# Side-chain changes in a minibinder against a Pseudomonas SMI1/KNR4 family protein

The target is an SMI1/KNR4 family protein from Pseudomonas.

Target sequence: MKNSVEIRKLIDEITSAELFEGDYGDCISNVDAILGGVEELDRKSVPADYLEFLASFGFGELDAAFYVDDGPESYSAICGRKVEKYEGIYVIGGDSSDLLYAFDAKNDWQVVGVSSESDEVDVLASNFFDFILERLKCIKSMIEWRAAR

Starting binder sequence: MSLSESKRLRYEIREELRKKSRKVMQRAAVLFLLEYGDRDVPFEELRNFFHERMHAEGLPFVITEEELRKFVEKMKEKVEEYGPEKFLN

Predicted structure:
Amino acid sequence: MKNSVEIRKLIDEITSAELFEGDYGDCISNVDAILGGVEELDRKSVPADYLEFLASFGFGELDAAFYVDDGPESYSAICGRKVEKYEGIYVIGGDSSDLLYAFDAKNDWQVVGVSSESDEVDVLASNFFDFILERLKCIKSMIEWRAAR
Amino acid sequence: MSLSESKRLRYEIREELRKKSRKVMQRAAVLFLLEYGDRDVPFEELRNFFHERMHAEGLPFVITEEELRKFVEKMKEKVEEYGPEKFLN
Repeated sequence: MKNSVEIRKLIDEITSAELFEGDYGDCISNVDAILGGVEELDRKSVPADYLEFLASFGFGELDAAFYVDDGPESYSAICGRKVEKYEGIYVIGGDSSDLLYAFDAKNDWQVVGVSSESDEVDVLASNFFDFILERLKCIKSMIEWRAAR
Repeated sequence: MSLSESKRLRYEIREELRKKSRKVMQRAAVLFLLEYGDRDVPFEELRNFFHERMHAEGLPFVITEEELRKFVEKMKEKVEEYGPEKFLN
């Protein structure tokens, strides 16, 4: 698992912060149980690094501002209606500011951001571990900044 | 494909929070643009401007510099198209 020591360190620093808010920490125990929201043809393509993260590091809310879902979910299912431009978009988390984070199955399962304000899908990272590492660093930086104010 | 009822409710609650957060952020962006215009403001000042307004509404605020600057630029386009008044109420 690439960068696992750094990811563990960041999660520990975030979750041990004095004013930490969130339910982060439970891990999945059964990968097949969380793939029900993924089309059958796509299930074997769900990124292995993401599944390893859910099993080894967990899911949930990190400091009330960012969360990792306990499995991927079709954006159409979340919306309750079919949205053609979001076909192949599998939501894996979000933040409190306006973004859902997702895999784009049509474009090599890269990590993208989806906003209700924009029709565009913003590419955030080529893989989940790069995405989550950058996001954890951002969360830690914001926790430190807010604590110093 | 279907979601369990409790999972759908969770997404709906999170979506409502995102809608509230977006309204507050849009208003903050318009107020920022009216005060500072196109001046190049350091990220710390820009982040503090938004953070104070989000915090006043009891909303968390975590964002990268790139994300926040993109949001402001998109809001500048919307203000030019629709006028600032649409986003101040």

All structures and binding effects are computed rather than measured, and reflect how a structure prediction model rates the interface.

## Round 1: V62E

The starting binder is the first template. V62E replaces a loop valine that rests against target Ala65, Ile139 and Met142. The variant is a poorer predicted binder and is set aside. The model cannot place it reliably, plausibly because burying a carboxylate in this nonpolar patch is costly.

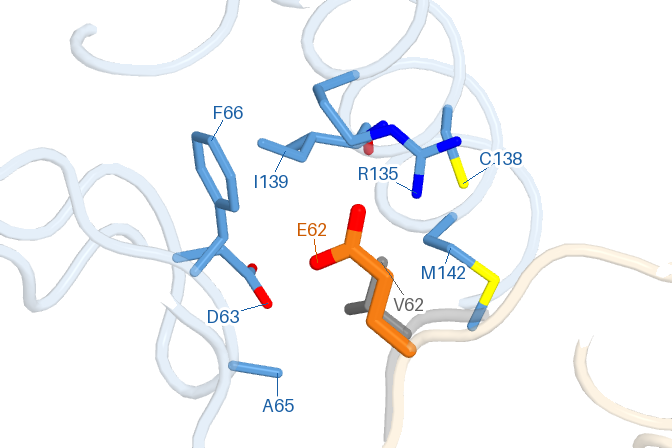
V62E, with the old side chain gray, the new one orange and target residues, including Ala65, Ile139 and Met142, blue. Only one of the repeated predictions is pictured each time, with dashes for its possible hydrogen bonds; the discussion ignores those that don't recur across predictions.

## Round 2: Y11K

Tyr11, on binder helix 1, hydrogen-bonds to target Asp69 and lies against Asp69, Glu73 and Ile78. With lysine here, predicted binding is reduced, so tyrosine stays. No dependable binding mode emerges, suggesting that a positive charge cannot replace the ring's packing, even beside two acids.

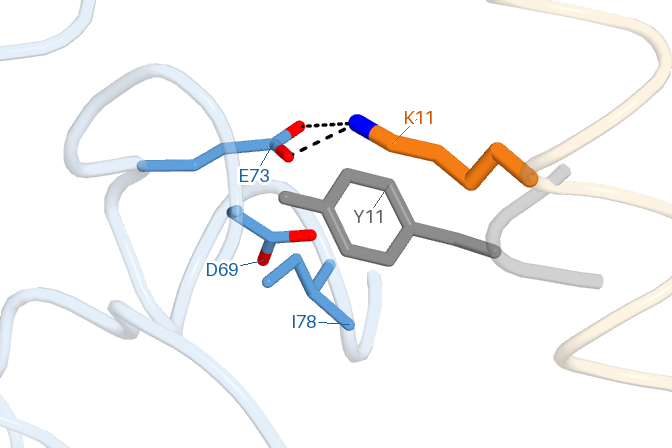
Y11K beside target Asp69, Glu73 and Ile78.

## Round 3: E67D

E67D shortens a glutamate on binder helix 3 that forms a salt bridge with target Arg135. Predicted binding is essentially unchanged, and the template stands. Aspartate keeps the bridge, so either length of acid appears adequate.

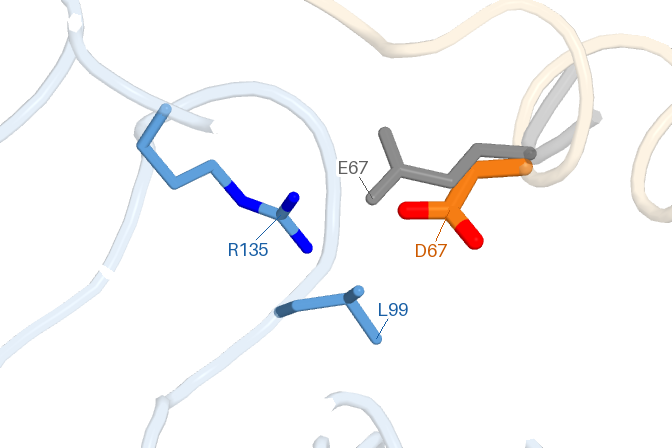
E67D with target Leu99 and Arg135.

## Round 4: K74P

Binder Lys74, also on helix 3, pairs with target Asp122. The proline variant is about level by the score and is not adopted. Pro74 has no persistent target contact, implying that this salt bridge is dispensable or offset by new packing elsewhere.

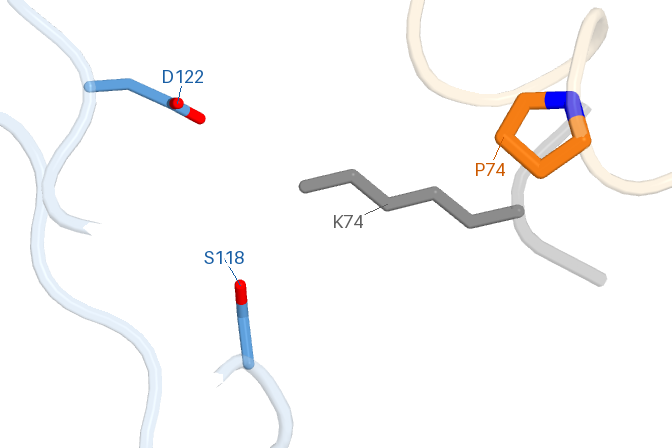
K74P near target Ser118 and Asp122.

## Round 5: R22H

R22H replaces an arginine on binder helix 1 that forms salt bridges with target Asp98 and Glu117. Predicted binding stays about the same, and the template keeps arginine. Histidine touches both acids and hydrogen-bonds to Asp98, which may compensate for the lost charge pairs.

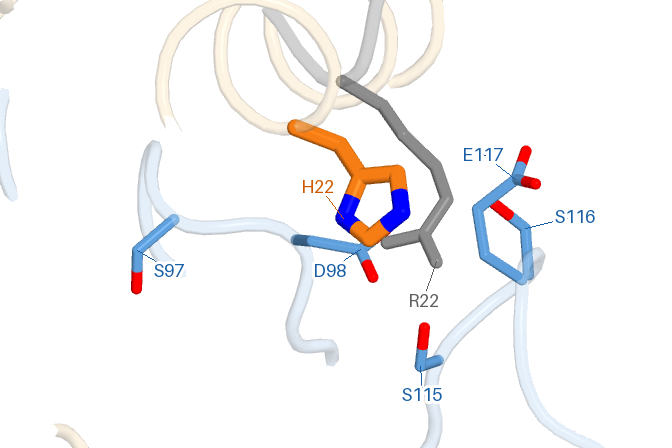
R22H facing target Asp98 and Glu117.

## Round 6: N48Q

Asn48, on binder helix 2, leans on target Trp145. Lengthening it to glutamine gives a comparable predicted binder, which is not carried forward. Gln48 still meets Trp145 and adds a hydrogen bond to target Arg149, perhaps worth little in competition with water.

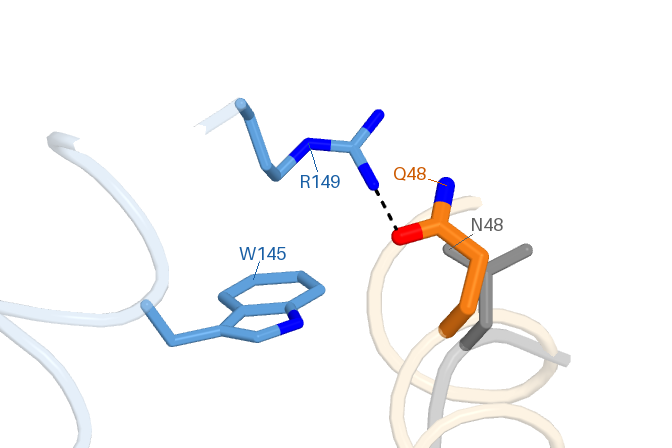
N48Q alongside target Trp145 and Arg149.

## Round 7: E44M

Glu44, on binder helix 2, makes no lasting contact with the target. E44M leaves predicted binding effectively unchanged, and the template is retained. Methionine does not engage the target either, so the position seems peripheral, although some contacts rearrange elsewhere.

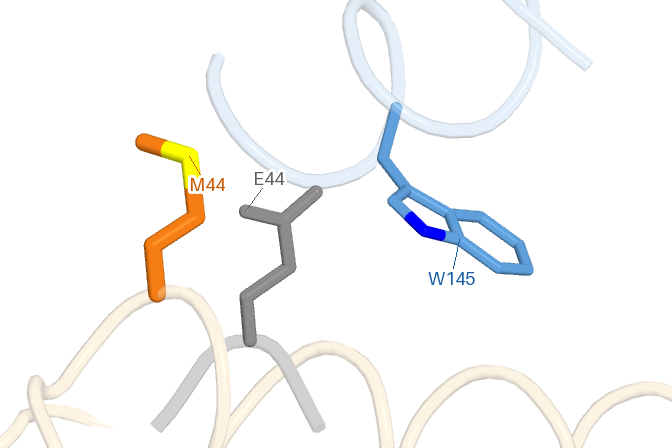
E44M shown with target Trp145.

## Round 8: H51S

H51S removes a ring on binder helix 2 that sits against target Trp145. The change is predicted to weaken binding and is dropped. The variant's placement is uncertain, but serine is probably too small to cover the indole as histidine does.

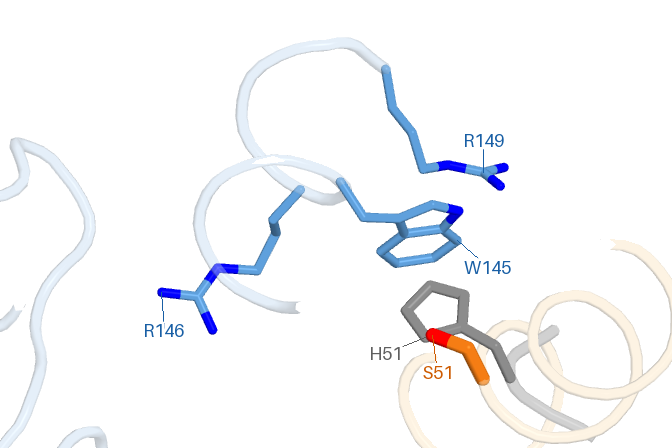
H51S near target Trp145, Arg146 and Arg149.

## Round 9: R14Y

Arg14, on binder helix 1, forms salt bridges with target Glu61 and Asp69 and touches Tyr67. R14Y gives a far better predicted binder, which becomes the template.

Tyrosine hydrogen-bonds to target Glu61 and fits against Glu61, Ala64, Tyr67, Asp95 and Ser96. A broad ring with a polar tip seems to suit this site better than a flexible cation. The binder also shifts, with its Lys7 gaining a hydrogen bond to the backbone of target Gly71 and its Tyr11 losing the one to target Asp69, so part of the effect may be indirect.

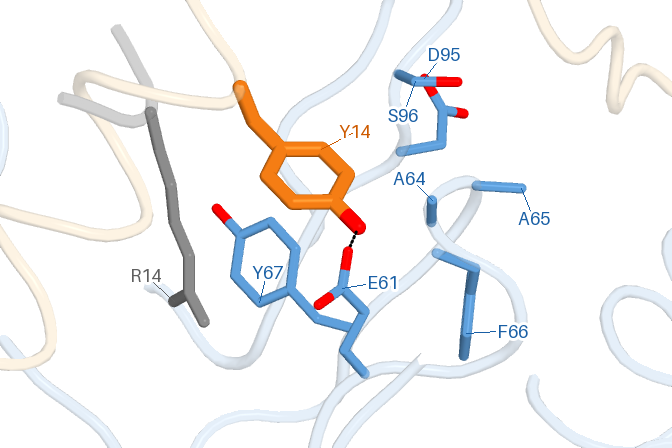
R14Y among target Glu61, Ala64, Tyr67, Asp95 and Ser96.

## Round 10: P60S

In the new template, loop residue Pro60 contacts target Ala65 and Met142. Predicted binding is improved by P60S, which is carried forward with R14Y.

Ser60 stays against target Met142 and makes a backbone hydrogen bond to Ser96, while binder Asn48 regains contact with target Trp145. Freed from proline's ring, the loop may adapt better to the shifted binding mode. The hydrogen bond does not itself require serine, since Pro60 makes one in the starting complex.

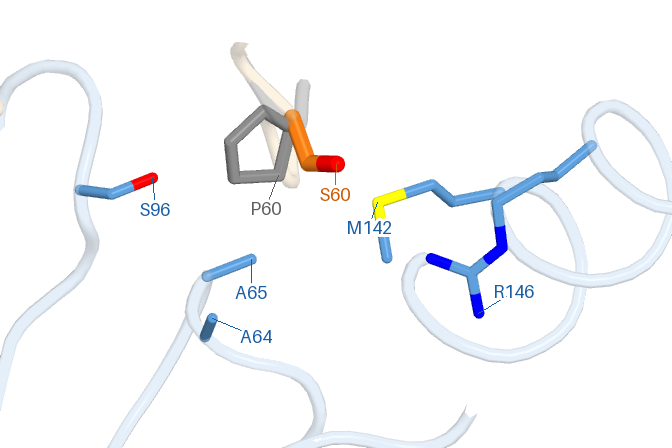
P60S beside target Ala65, Ser96 and Met142.

## Round 11: Y14R+K70S

This pair replaces binder Tyr14, which touches target Glu61, Tyr67, Asp95 and Ser96, and Lys70 on binder helix 3, which pairs with target Asp122. The variant is far inferior by the score and is discarded.

Arg14 again bridges target Glu61 and Asp69, Ser70 has no stable partner, and binder Arg10 loses its contacts with target Asp23 and Tyr67. Round 9 points to the missing tyrosine as the likely main cause, but the share of K70S is not isolated.

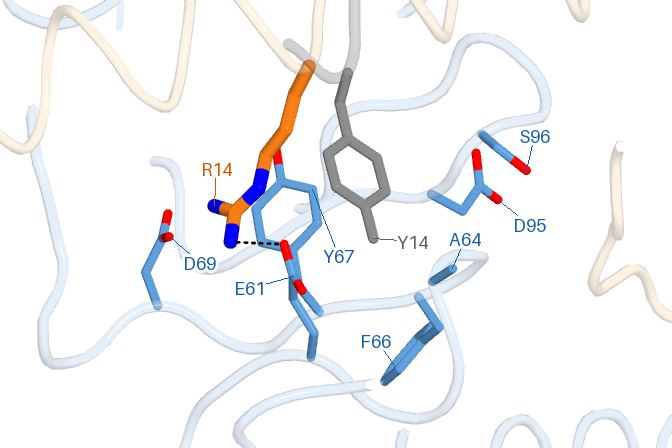
Y14R with target Glu61, Tyr67 and Asp69.

## Round 12: Y14K

Y14K exchanges the binder's tyrosine, hydrogen-bonded to target Glu61, for a slender cation. Predicted binding is reduced, and the template stands. Lysine forms a salt bridge with Glu61 but reproduces none of the ring's packing, and binder Arg10 trades target Asp23 for Asp69. Charge pairing alone appears insufficient here.

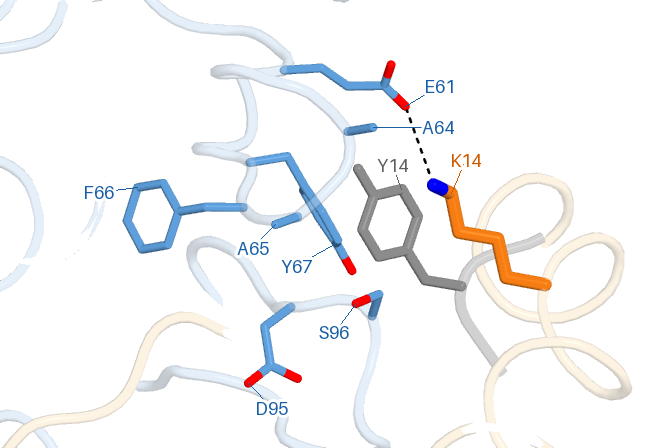
Y14K near target Glu61, Tyr67, Asp95 and Ser96.

## Round 13: Y14L+E67D

Leucine replaces binder Tyr14, which spans target Glu61, Tyr67, Asp95 and Ser96, and aspartate replaces binder Glu67, the partner of target Arg135. The result is a far poorer predicted binder and is not kept.

Asp67 preserves its salt bridge, whereas Leu14 reaches only target Tyr67. Because E67D alone is neutral on the earlier template, leucine is the likelier cause, suggesting that nonpolar bulk cannot substitute for tyrosine's reach and hydroxyl.

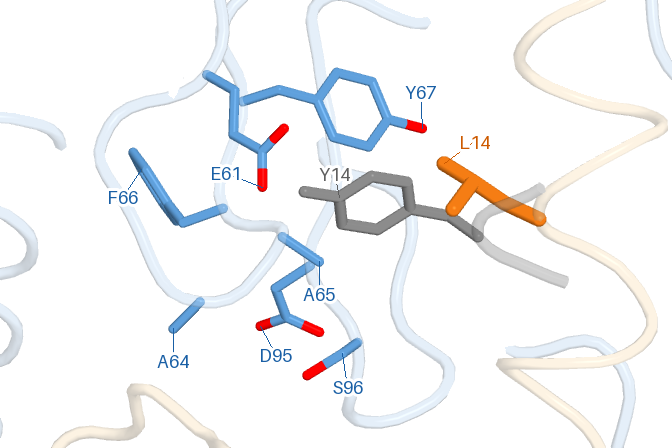
Y14L amid target Glu61, Tyr67, Asp95 and Ser96.

## Round 14: H55N

His55, on binder helix 2, lies against target Trp145 and Arg149 and hydrogen-bonds to the latter. With asparagine, predicted binding is about unchanged, so histidine remains. The amide keeps both the tryptophan contact and the hydrogen bond, which probably explains the tolerance, even though binder Glu52 loses its bridge to target Arg149.

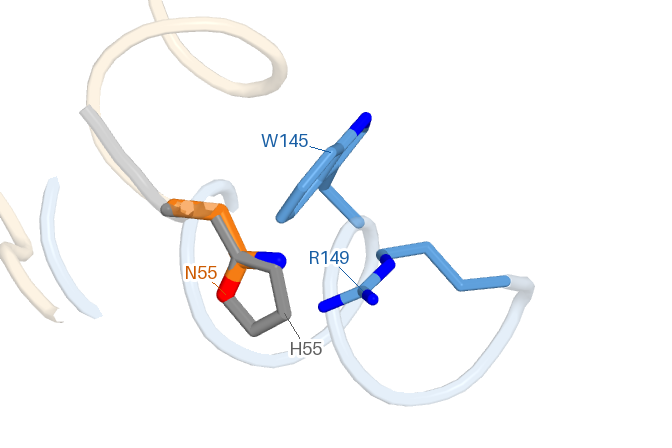
H55N next to target Trp145 and Arg149.

## Round 15: R10I

Arg10, on binder helix 1, pairs with target Asp23 and rests on Tyr67. R10I is predicted to weaken binding greatly and is rejected. Isoleucine still touches Tyr67 but cannot form the salt bridge. With no other contact changing, the pairing with Asp23 appears to be a major contributor.

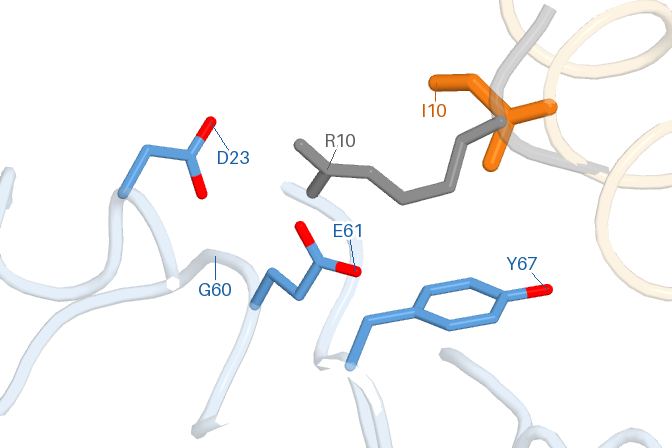
R10I with target Asp23 and Tyr67.

## Round 16: Y14S

Y14S keeps a hydroxyl but removes the binder ring that meets target Glu61, Tyr67, Asp95 and Ser96. Predicted binding is sharply reduced, and tyrosine is retained.

Serine, presumably too short, holds no consistent target contact. As in every variant that replaces Tyr14, the bridge from binder Arg10 to target Asp23 disappears, so the ring may also help position its neighbour one helical turn away. The contacts do not explain why lysine incurs the mildest loss.

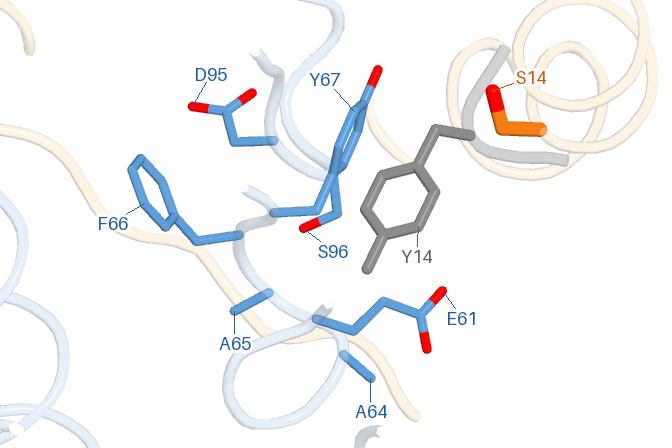
Y14S opposite target Glu61, Tyr67, Asp95 and Ser96.

## Round 17: S6R+F61L

Ser6, on binder helix 1, has no regular target partner, and Phe61, in the binder loop, only grazes target Ser97 and Met142. S6R+F61L is superior by the score and becomes the template.

Arg6 forms a salt bridge with target Asp70, which binder Lys7 gives up, while Leu61 remains as marginal as phenylalanine. Binder His55 and Ser60 gain contacts with target Arg146 and Ala65, respectively. Either the new charge pair or a resettled loop could be responsible, as neither change is tested alone.

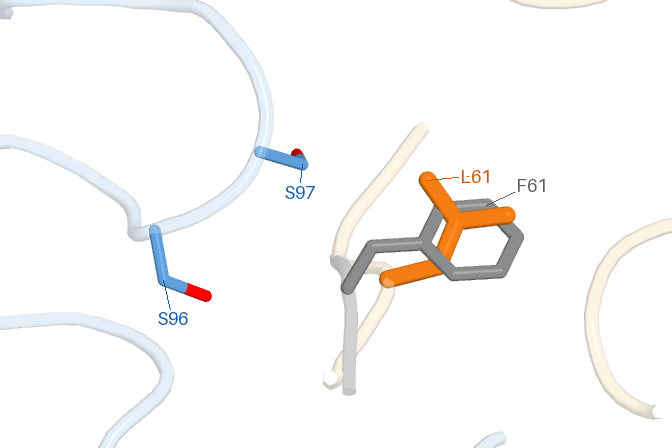
F61L near target Ser96 and Ser97.

## Final design and target preferences

The best design of the series carries S6R+R14Y+P60S+F61L and is a far better predicted binder than the start, with a confidently modelled interface.

Final binder sequence: MSLSERKRLRYEIYEELRKKSRKVMQRAAVLFLLEYGDRDVPFEELRNFFHERMHAEGLSLVITEEELRKFVEKMKEKVEEYGPEKFLN

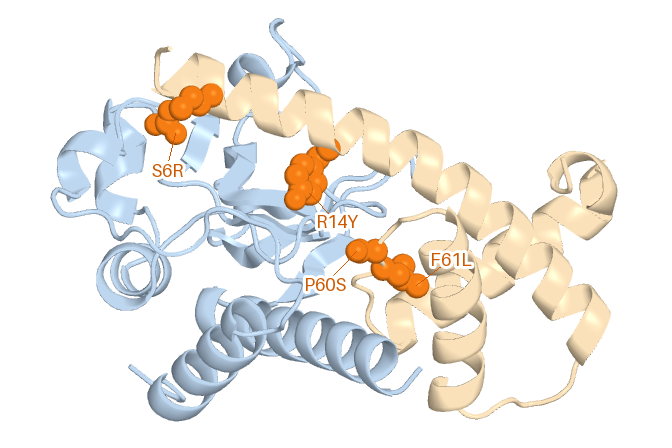
The final complex, with the target pale blue, the binder pale orange and the side chains that differ from the start as orange spheres.

On binder helix 1, the predictions favor aromatic packing supported by well-placed positive charge. The strongest preferences are for tyrosine at position 14, bonding to target Glu61 while covering Tyr67, Asp95 and Ser96, and arginine at position 10, pairing with target Asp23. Tyrosine is also preferred at binder position 11, against target Ile78.

Along the target helix bearing Ile139, Met142 and Trp145, they favor a nonpolar residue such as valine at binder position 62 and a ring such as histidine at 51. Binder Ser60 is preferred to proline, and Arg6 and Leu61 are supported only as a pair. Binder positions 22, 44, 48, 55, 67 and 74 each tolerate the one alternative tried, without predicted gain.

The predictions argue against an acid at binder position 62, a small side chain at 14 or 51, leucine at 14, and loss of the charge at 10. They also disfavor trading either tyrosine for a cation merely because the facing surface is acidic.